User: The target is an anti-sigma-factor antagonist from Bacillaceae, possibly a single domain of it.

Target sequence: MNGTIKPLNRGAAIRFPVKDDIRDIVDFRSAMLDRIEKGETYLTVDMSDTLVVDSAGLGILVTGYKRLQEKGGHLIIRGVRNSVKETFVQARLSDIFTFQ

Starting nanobody, numbered sequentially along the chain: QVQLQESGGGSVQPGGSLTLSCAASGYIELIDGIGWFRQAPGKENEGVAAIDLSGGSTTYADSVKGRFTISRDNAKDTVYLRMNSLKPEDTAIYYCASNFLDLFDAPFATYWGQGTQVTVSS

In silico complex, binder last:
Amino acid sequence: MNGTIKPLNRGAAIRFPVKDDIRDIVDFRSAMLDRIEKGETYLTVDMSDTLVVDSAGLGILVTGYKRLQEKGGHLIIRGVRNSVKETFVQARLSDIFTFQ
Amino acid sequence: QVQLQESGGGSVQPGGSLTLSCAASGYIELIDGIGWFRQAPGKENEGVAAIDLSGGSTTYADSVKGRFTISRDNAKDTVYLRMNSLKPEDTAIYYCASNFLDLFDAPFATYWGQGTQVTVSS
């Protein structure tokens, strides 16, 4: 009887904004932090539609990373375009997040 | 977006005191904490003190523990660094920053102030 699947403490991926519109970024931050507060330890951020990330977007991802690390959790970034990935490299954040 | 502005720098004699201020403006709901960093001439930035704005927890570099106190103004979006028992080695440009990874490693921060000079000399 090999059927017991251990529960994973994660929800569906949360979508990152297409670009750094400040209202979208504030809403994303609230949603992300609410999931972490509610106990998610594996948070997947879907950036497949994201065209631009600037300092506001990087900053809230850094906040999410720090809050997950406090709980032994992981921030996973999925679907990042090559042009957007360069922003993470230039900010020296490419080794901080897990990219898929 | 978010702007950080330092004030309160100046010149003092060894043993003197100064209080630095970091005022945040703009979309301040995006910041998670304020850290103070300093850069002496010819040296790398080093972390000094930080406060987490959600829980209020504080962290200090060993070189300033017992002499420096970080606090925040509940009525305003301002963080203070009270610096007592100042020494010549505290001479530096002091910067406030937010949304940084770590106070003590090669600091990255999303938001930086312009800096304020602190000079401690006889």

Expert: All structures and binding effects discussed here are computed, and none has been measured.

User: The first step changes the nanobody's Phe100 to Leu and Tyr111 to Lys. What happens?

Expert: The predicted effect is strongly negative. In CDR3, Phe100 hydrogen-bonds to the target's Lys66 through its backbone, while Tyr111 only grazes Ser55 and Ala56. The variant cannot be placed reliably on the target. Leucine has the same backbone, so the old contacts don't explain the loss. The starting sequence remains the working design.

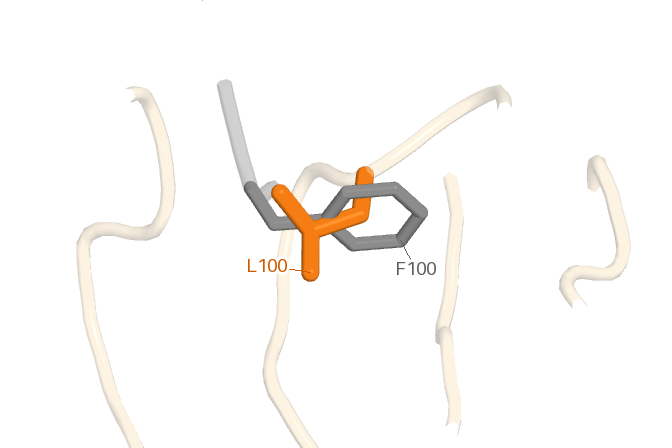
Phe100 to Leu, with no target residue near enough to draw; close-ups show old side chains in gray, new ones in orange and target residues in blue. Throughout, dashed lines are the polar contacts of just the one model drawn; some don't hold up in repeat predictions, and the text doesn't count them.

User: What about Asp32 to Glu with Asp52 to Glu?

Expert: Computed binding goes down sharply, and no dependable pose emerges. Asp32 in CDR1 hydrogen-bonds to the target's Thr63 and forms a salt bridge with Lys66, while Asp52 in CDR2 pairs with Arg67. Glutamate keeps the charge but is longer, so reach may matter at one or both sites.

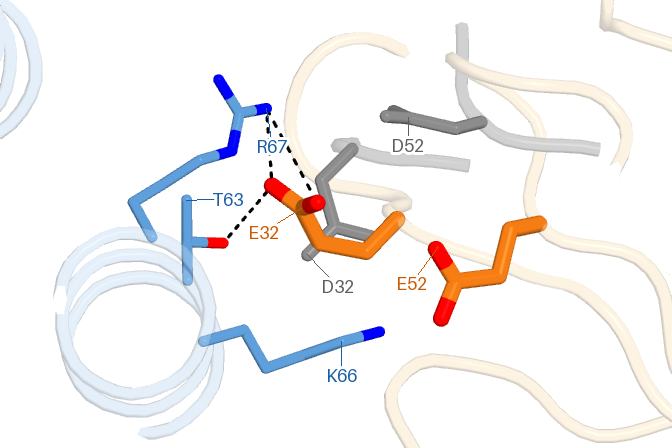
Asp32 to Glu and Asp52 to Glu, beside target Thr63, Lys66 and Arg67.

User: And Ser54 to Phe with Asp105 to Gly?

Expert: This pair is predicted to boost binding. Ser54 in CDR2 only brushes the target's Arg67, whereas phenylalanine rests against Leu33, Thr63 and Arg67, although Asp52 loses its salt bridge. Position 105 has no lasting contact before or after. Burying the ring is a plausible source of the gain, but the mutations aren't tested separately. Both enter the working design.

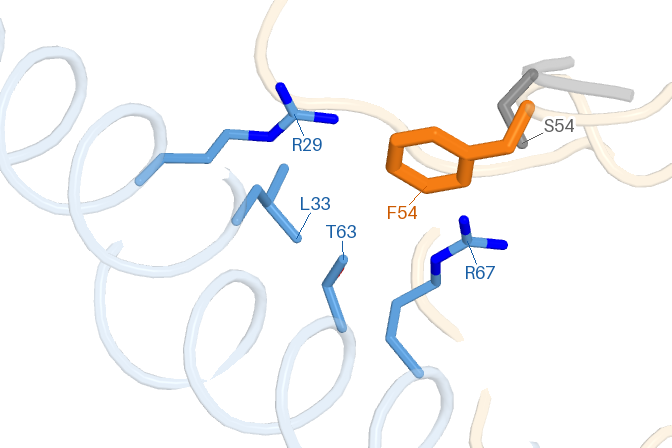
Ser54 to Phe, among target Arg29, Leu33, Thr63 and Arg67.

User: Next come Leu53 to Phe and Phe108 to Leu.

Expert: The variant outperforms the working design in silico, and both mutations are kept. Position 53 holds no steady contact with either side chain. In CDR3, Phe108 lay against the target's Val62, Ala91 and Leu93, and leucine meets Arg92 instead. Asp52 also regains its bridge to Arg67, which may contribute.

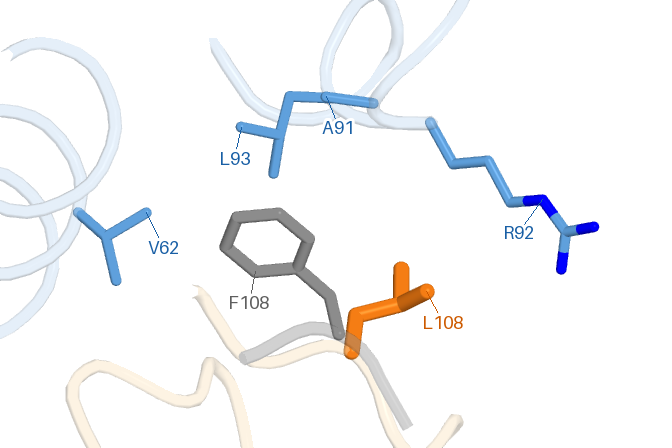
Phe108 to Leu, near target Val62, Ala91, Arg92 and Leu93.

User: How does Asp52 to Gln with Phe54 to Gln fare?

Expert: It is predicted to destabilize the complex and is dropped. Gln52 trades the salt bridge with the target's Arg67 for a hydrogen bond to Glu70, removing a close approach of like charges. Gln54 touches and hydrogen-bonds to Arg67 but loses Leu33 and Thr63. The new polar contacts apparently don't repay the lost charge pair and packing.

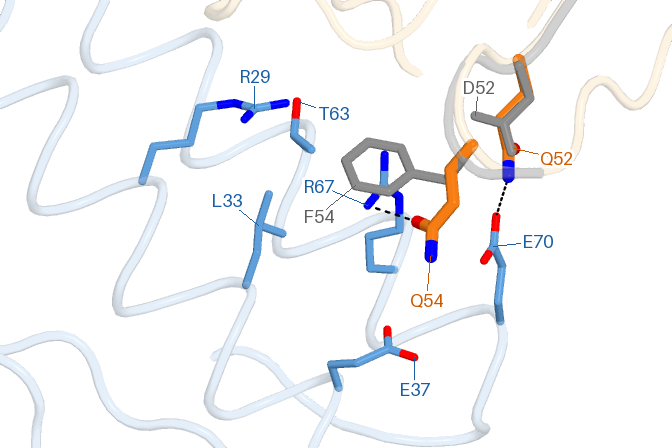
Asp52 to Gln and Phe54 to Gln, with target Arg29, Leu33, Glu37, Thr63, Arg67 and Glu70.

User: What follows from Ile31 to Val with Phe100 to Leu?

Expert: The pair underperforms badly in silico, leaving the binding mode uncertain. Ile31 in CDR1 only skims the target's Arg29, and Phe100 supplies the backbone bond to Lys66. Both variants containing Leu100 fare poorly, hinting that the ring helps shape CDR3, though each carries a second mutation.

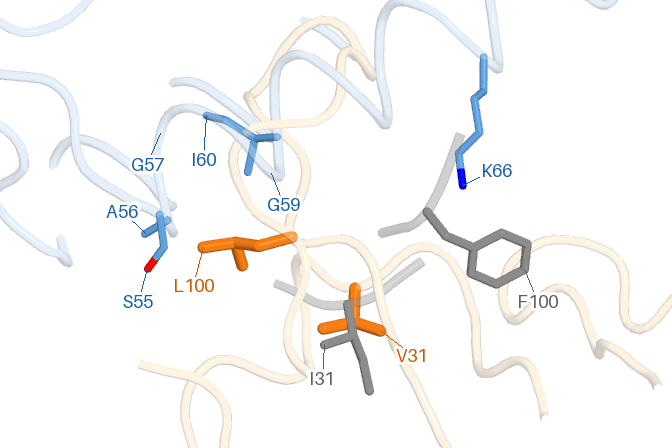
Ile31 to Val and Phe100 to Leu, laid onto the earlier pose near target Ser55, Ala56, Gly59, Ile60 and Lys66.

User: And Leu108 to Ile with Thr110 to Ala?

Expert: Computed binding goes up, and both mutations join the working design. Isoleucine keeps the contact with the target's Arg92 and adds Leu93, while the nanobody's Pro107 gains a backbone hydrogen bond to Arg92. Ala110 only grazes Ser55 and Gly59, where threonine sat snugly. Together they may let CDR3 settle better against this target loop.

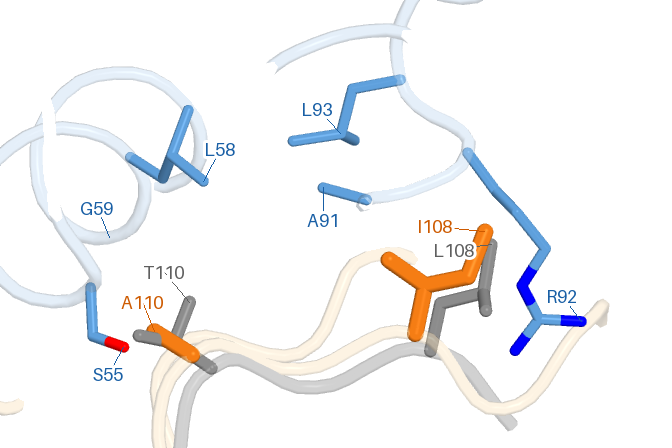
Leu108 to Ile and Thr110 to Ala, near target Ser55, Gly59, Arg92 and Leu93.

User: What does Leu30 to Ser with Ile31 to Arg do?

Expert: It is predicted to diminish binding greatly, with no trustworthy placement. Leu30 in CDR1 covers the target's Val26, a nonpolar contact that serine is poorly suited to make. Arginine at 31 could also bring a positive charge near the target's Arg29. Either may be responsible.

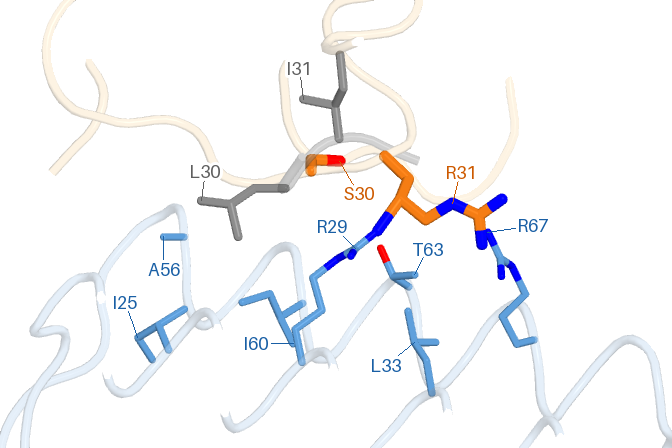
Leu30 to Ser and Ile31 to Arg, with target Ile25, Arg29, Leu33, Ile60, Thr63 and Arg67.

User: Now Phe54 to Arg with Asn99 to Leu?

Expert: The predicted effect is heavily negative. The nanobody adopts a different pose in which neither new residue holds a contact. Asn99 in CDR3 hydrogen-bonded to the target's Gly59 backbone and Thr63, which leucine's side chain cannot do. Arginine may also be unwelcome where Phe54 lay against the target's Arg67.

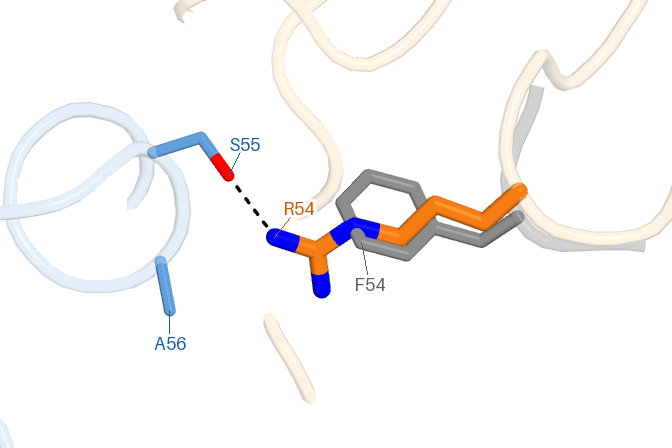
Phe54 to Arg, with the old binder laid onto the new pose near target Ser55 and Ala56.

User: What about Leu103 to Phe and Ile108 to Phe?

Expert: Computed binding is about unchanged, so the working design stands. Position 103 still has no steady contact. Phe108 reaches the target's Leu58, Val62, Ala91 and Leu93, and the nanobody's Leu30 and Leu101 gain packing. However, the hydrogen bonds from Pro107 to target Arg92 and from Gln1 to target Asp54 disappear. Gains and losses seem to cancel.

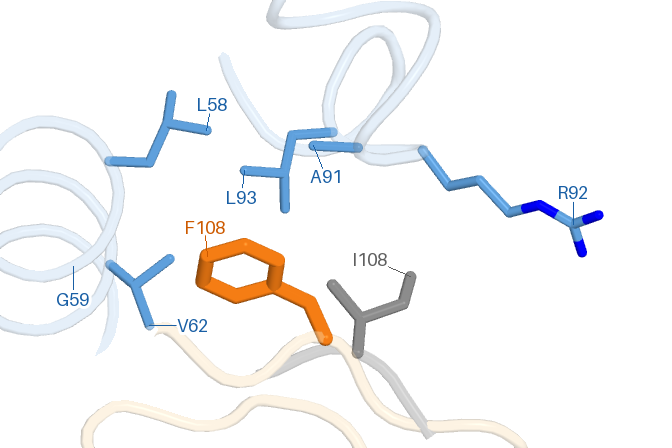
Ile108 to Phe, among target Leu58, Val62, Ala91, Arg92 and Leu93.

User: And Leu30 to Gly with Asn99 to Leu?

Expert: This variant falls far behind in silico, and the pose shifts. Gly30 makes a backbone hydrogen bond to the target's Arg29 but gives up Val26, and Leu99 again has no lasting contact. Both Leu99 variants change pose, suggesting that asparagine's hydrogen bonds help position the nanobody.

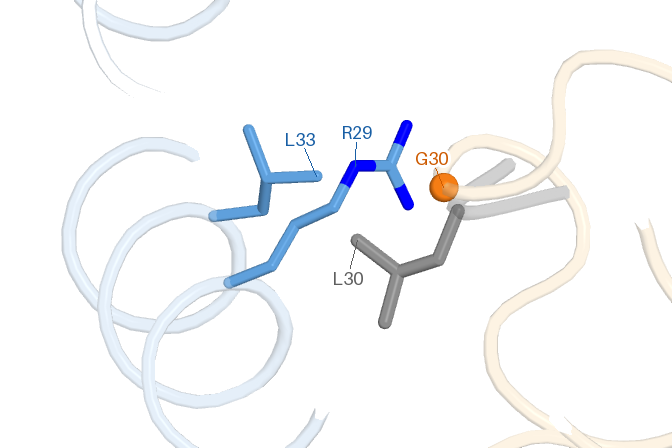
Leu30 to Gly, with the old binder laid onto the new pose near target Arg29 and Leu33.

User: How about Asn99 to His with Leu101 to Phe?

Expert: They are predicted to destabilize the complex severely. His99 still touches the target's Gly59 and bonds to Thr63, but loses the hydrogen bond to Gly59's backbone. Phe101 meets target Tyr65 and Ile96, as leucine did. The nanobody's Tyr111 gains a bond to the Ala56 backbone, while Pro107 loses its bond to Arg92. The larger side chains may disturb the fit of CDR3.

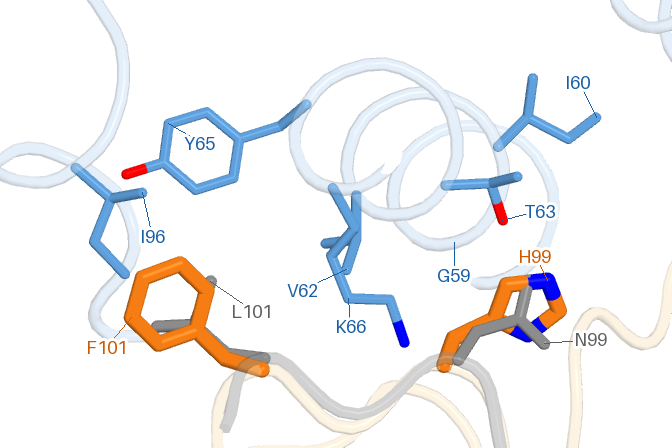
Asn99 to His and Leu101 to Phe, beside target Gly59, Thr63, Tyr65 and Ile96.

User: What comes of Asp52 to Ala with Phe54 to Leu?

Expert: Computed binding goes down. Alanine gives up the salt bridge to the target's Arg67, and leucine touches Arg67 without reaching Leu33 or Thr63. As with the glutamines, escaping the repulsion from Glu70 doesn't appear to make up for these losses.

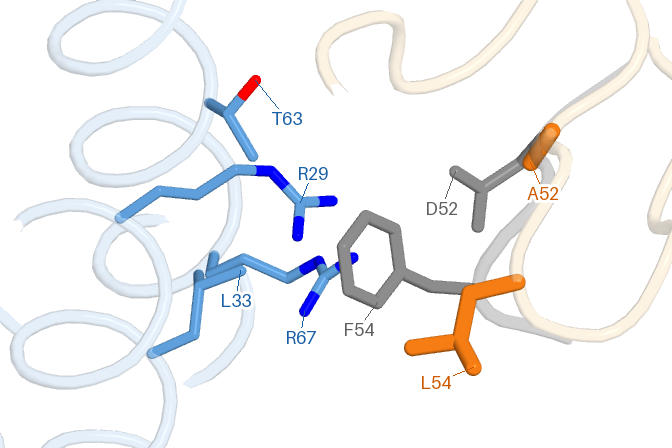
Asp52 to Ala and Phe54 to Leu, with target Arg29, Leu33, Thr63 and Arg67.

User: And Phe100 to Asp with Leu101 to Trp?

Expert: The predicted effect is very negative, and the complex has no reliable arrangement. Aspartate removes the ring at 100, whose backbone bonded to the target's Lys66. Tryptophan may be too bulky for leucine's place against target Tyr65 and Ile96. Their effects can't be separated.

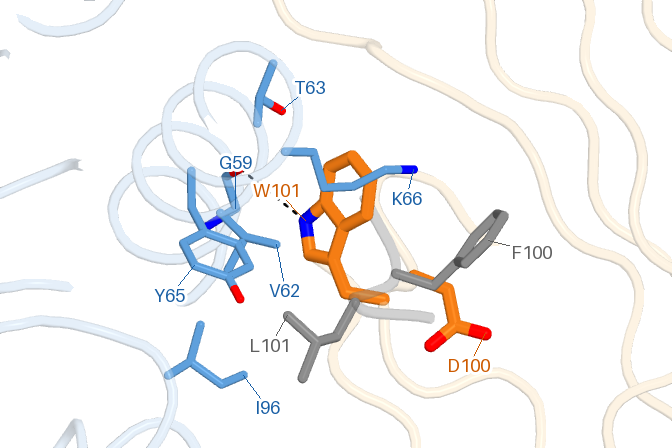
Phe100 to Asp and Leu101 to Trp, near target Val62, Tyr65, Lys66 and Ile96.

User: What about Asp32 to Asn with Phe54 to Gln?

Expert: The pair is predicted to diminish binding sharply, leaving no convincing pose. Asparagine resembles Asp32 in shape but cannot form its salt bridge with the target's Lys66. Gln54 appeared earlier in a variant with a milder loss, which suggests, without proving, that the charge at 32 matters.

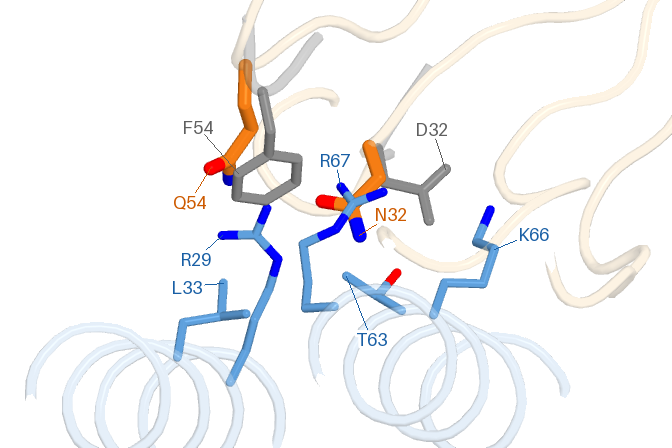
Asp32 to Asn and Phe54 to Gln, laid onto the earlier pose near target Leu33, Thr63, Lys66 and Arg67.

User: And Tyr27 to Ile with Tyr111 to Leu?

Expert: This variant underperforms by a wide margin in silico. Ile27 in CDR1 keeps tyrosine's contact with the target's Ile22 and adds Val26. Leu111 still brushes Ser55 but not Ala56, and Pro107 loses its bond to Arg92. These modest changes don't explain so large a drop.

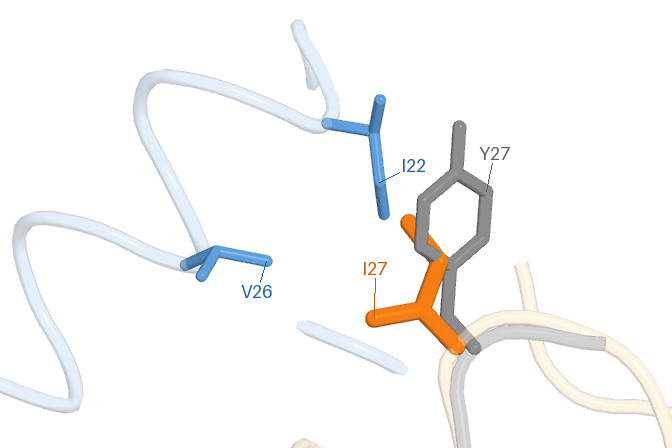
Tyr27 to Ile, beside target Ile22 and Val26.

User: Which design comes out best, and what does this target want?

Expert: The best is the working design carrying Leu53 to Phe, Ser54 to Phe, Asp105 to Gly, Phe108 to Ile and Thr110 to Ala. It is predicted to bind far better than the start, with a confidently modelled interface.

Its sequence is: QVQLQESGGGSVQPGGSLTLSCAASGYIELIDGIGWFRQAPGKENEGVAAIDFFGGSTTYADSVKGRFTISRDNAKDTVYLRMNSLKPEDTAIYYCASNFLDLFGAPIAAYWGQGTQVTVSS

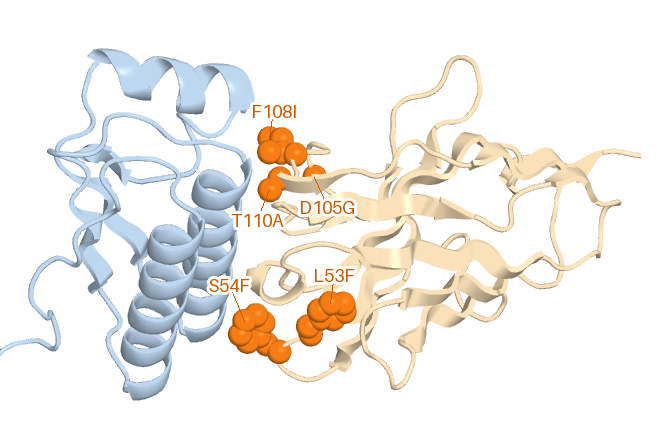
The final complex, with the target pale blue, the nanobody pale orange and side chains that differ from the start as orange spheres.

Because mutations come in pairs, preferences at single positions are inferences. Along the target's helices, the predictions favor short acidic side chains, with the nanobody's Asp32 facing Lys66 and Asp52 facing Arg67, and a compact polar Asn99 bonding to Gly59 and Thr63.

Around these, they favor hydrophobic cover: Tyr27 on the target's Ile22, Leu30 on Val26, Phe54 across Leu33, Thr63 and Arg67, and Leu101 on Tyr65 and Ile96. Position 108 suits a hydrophobic residue near target Leu93, with isoleucine and phenylalanine faring similarly in their respective variants.

The predictions argue against lengthening or neutralizing the aspartates, replacing Asn99 or Phe54, shrinking Leu30 or enlarging Leu101. They also favor keeping Phe100 and Tyr111, whose side chains show little direct contact but whose replacement always accompanies a large predicted loss.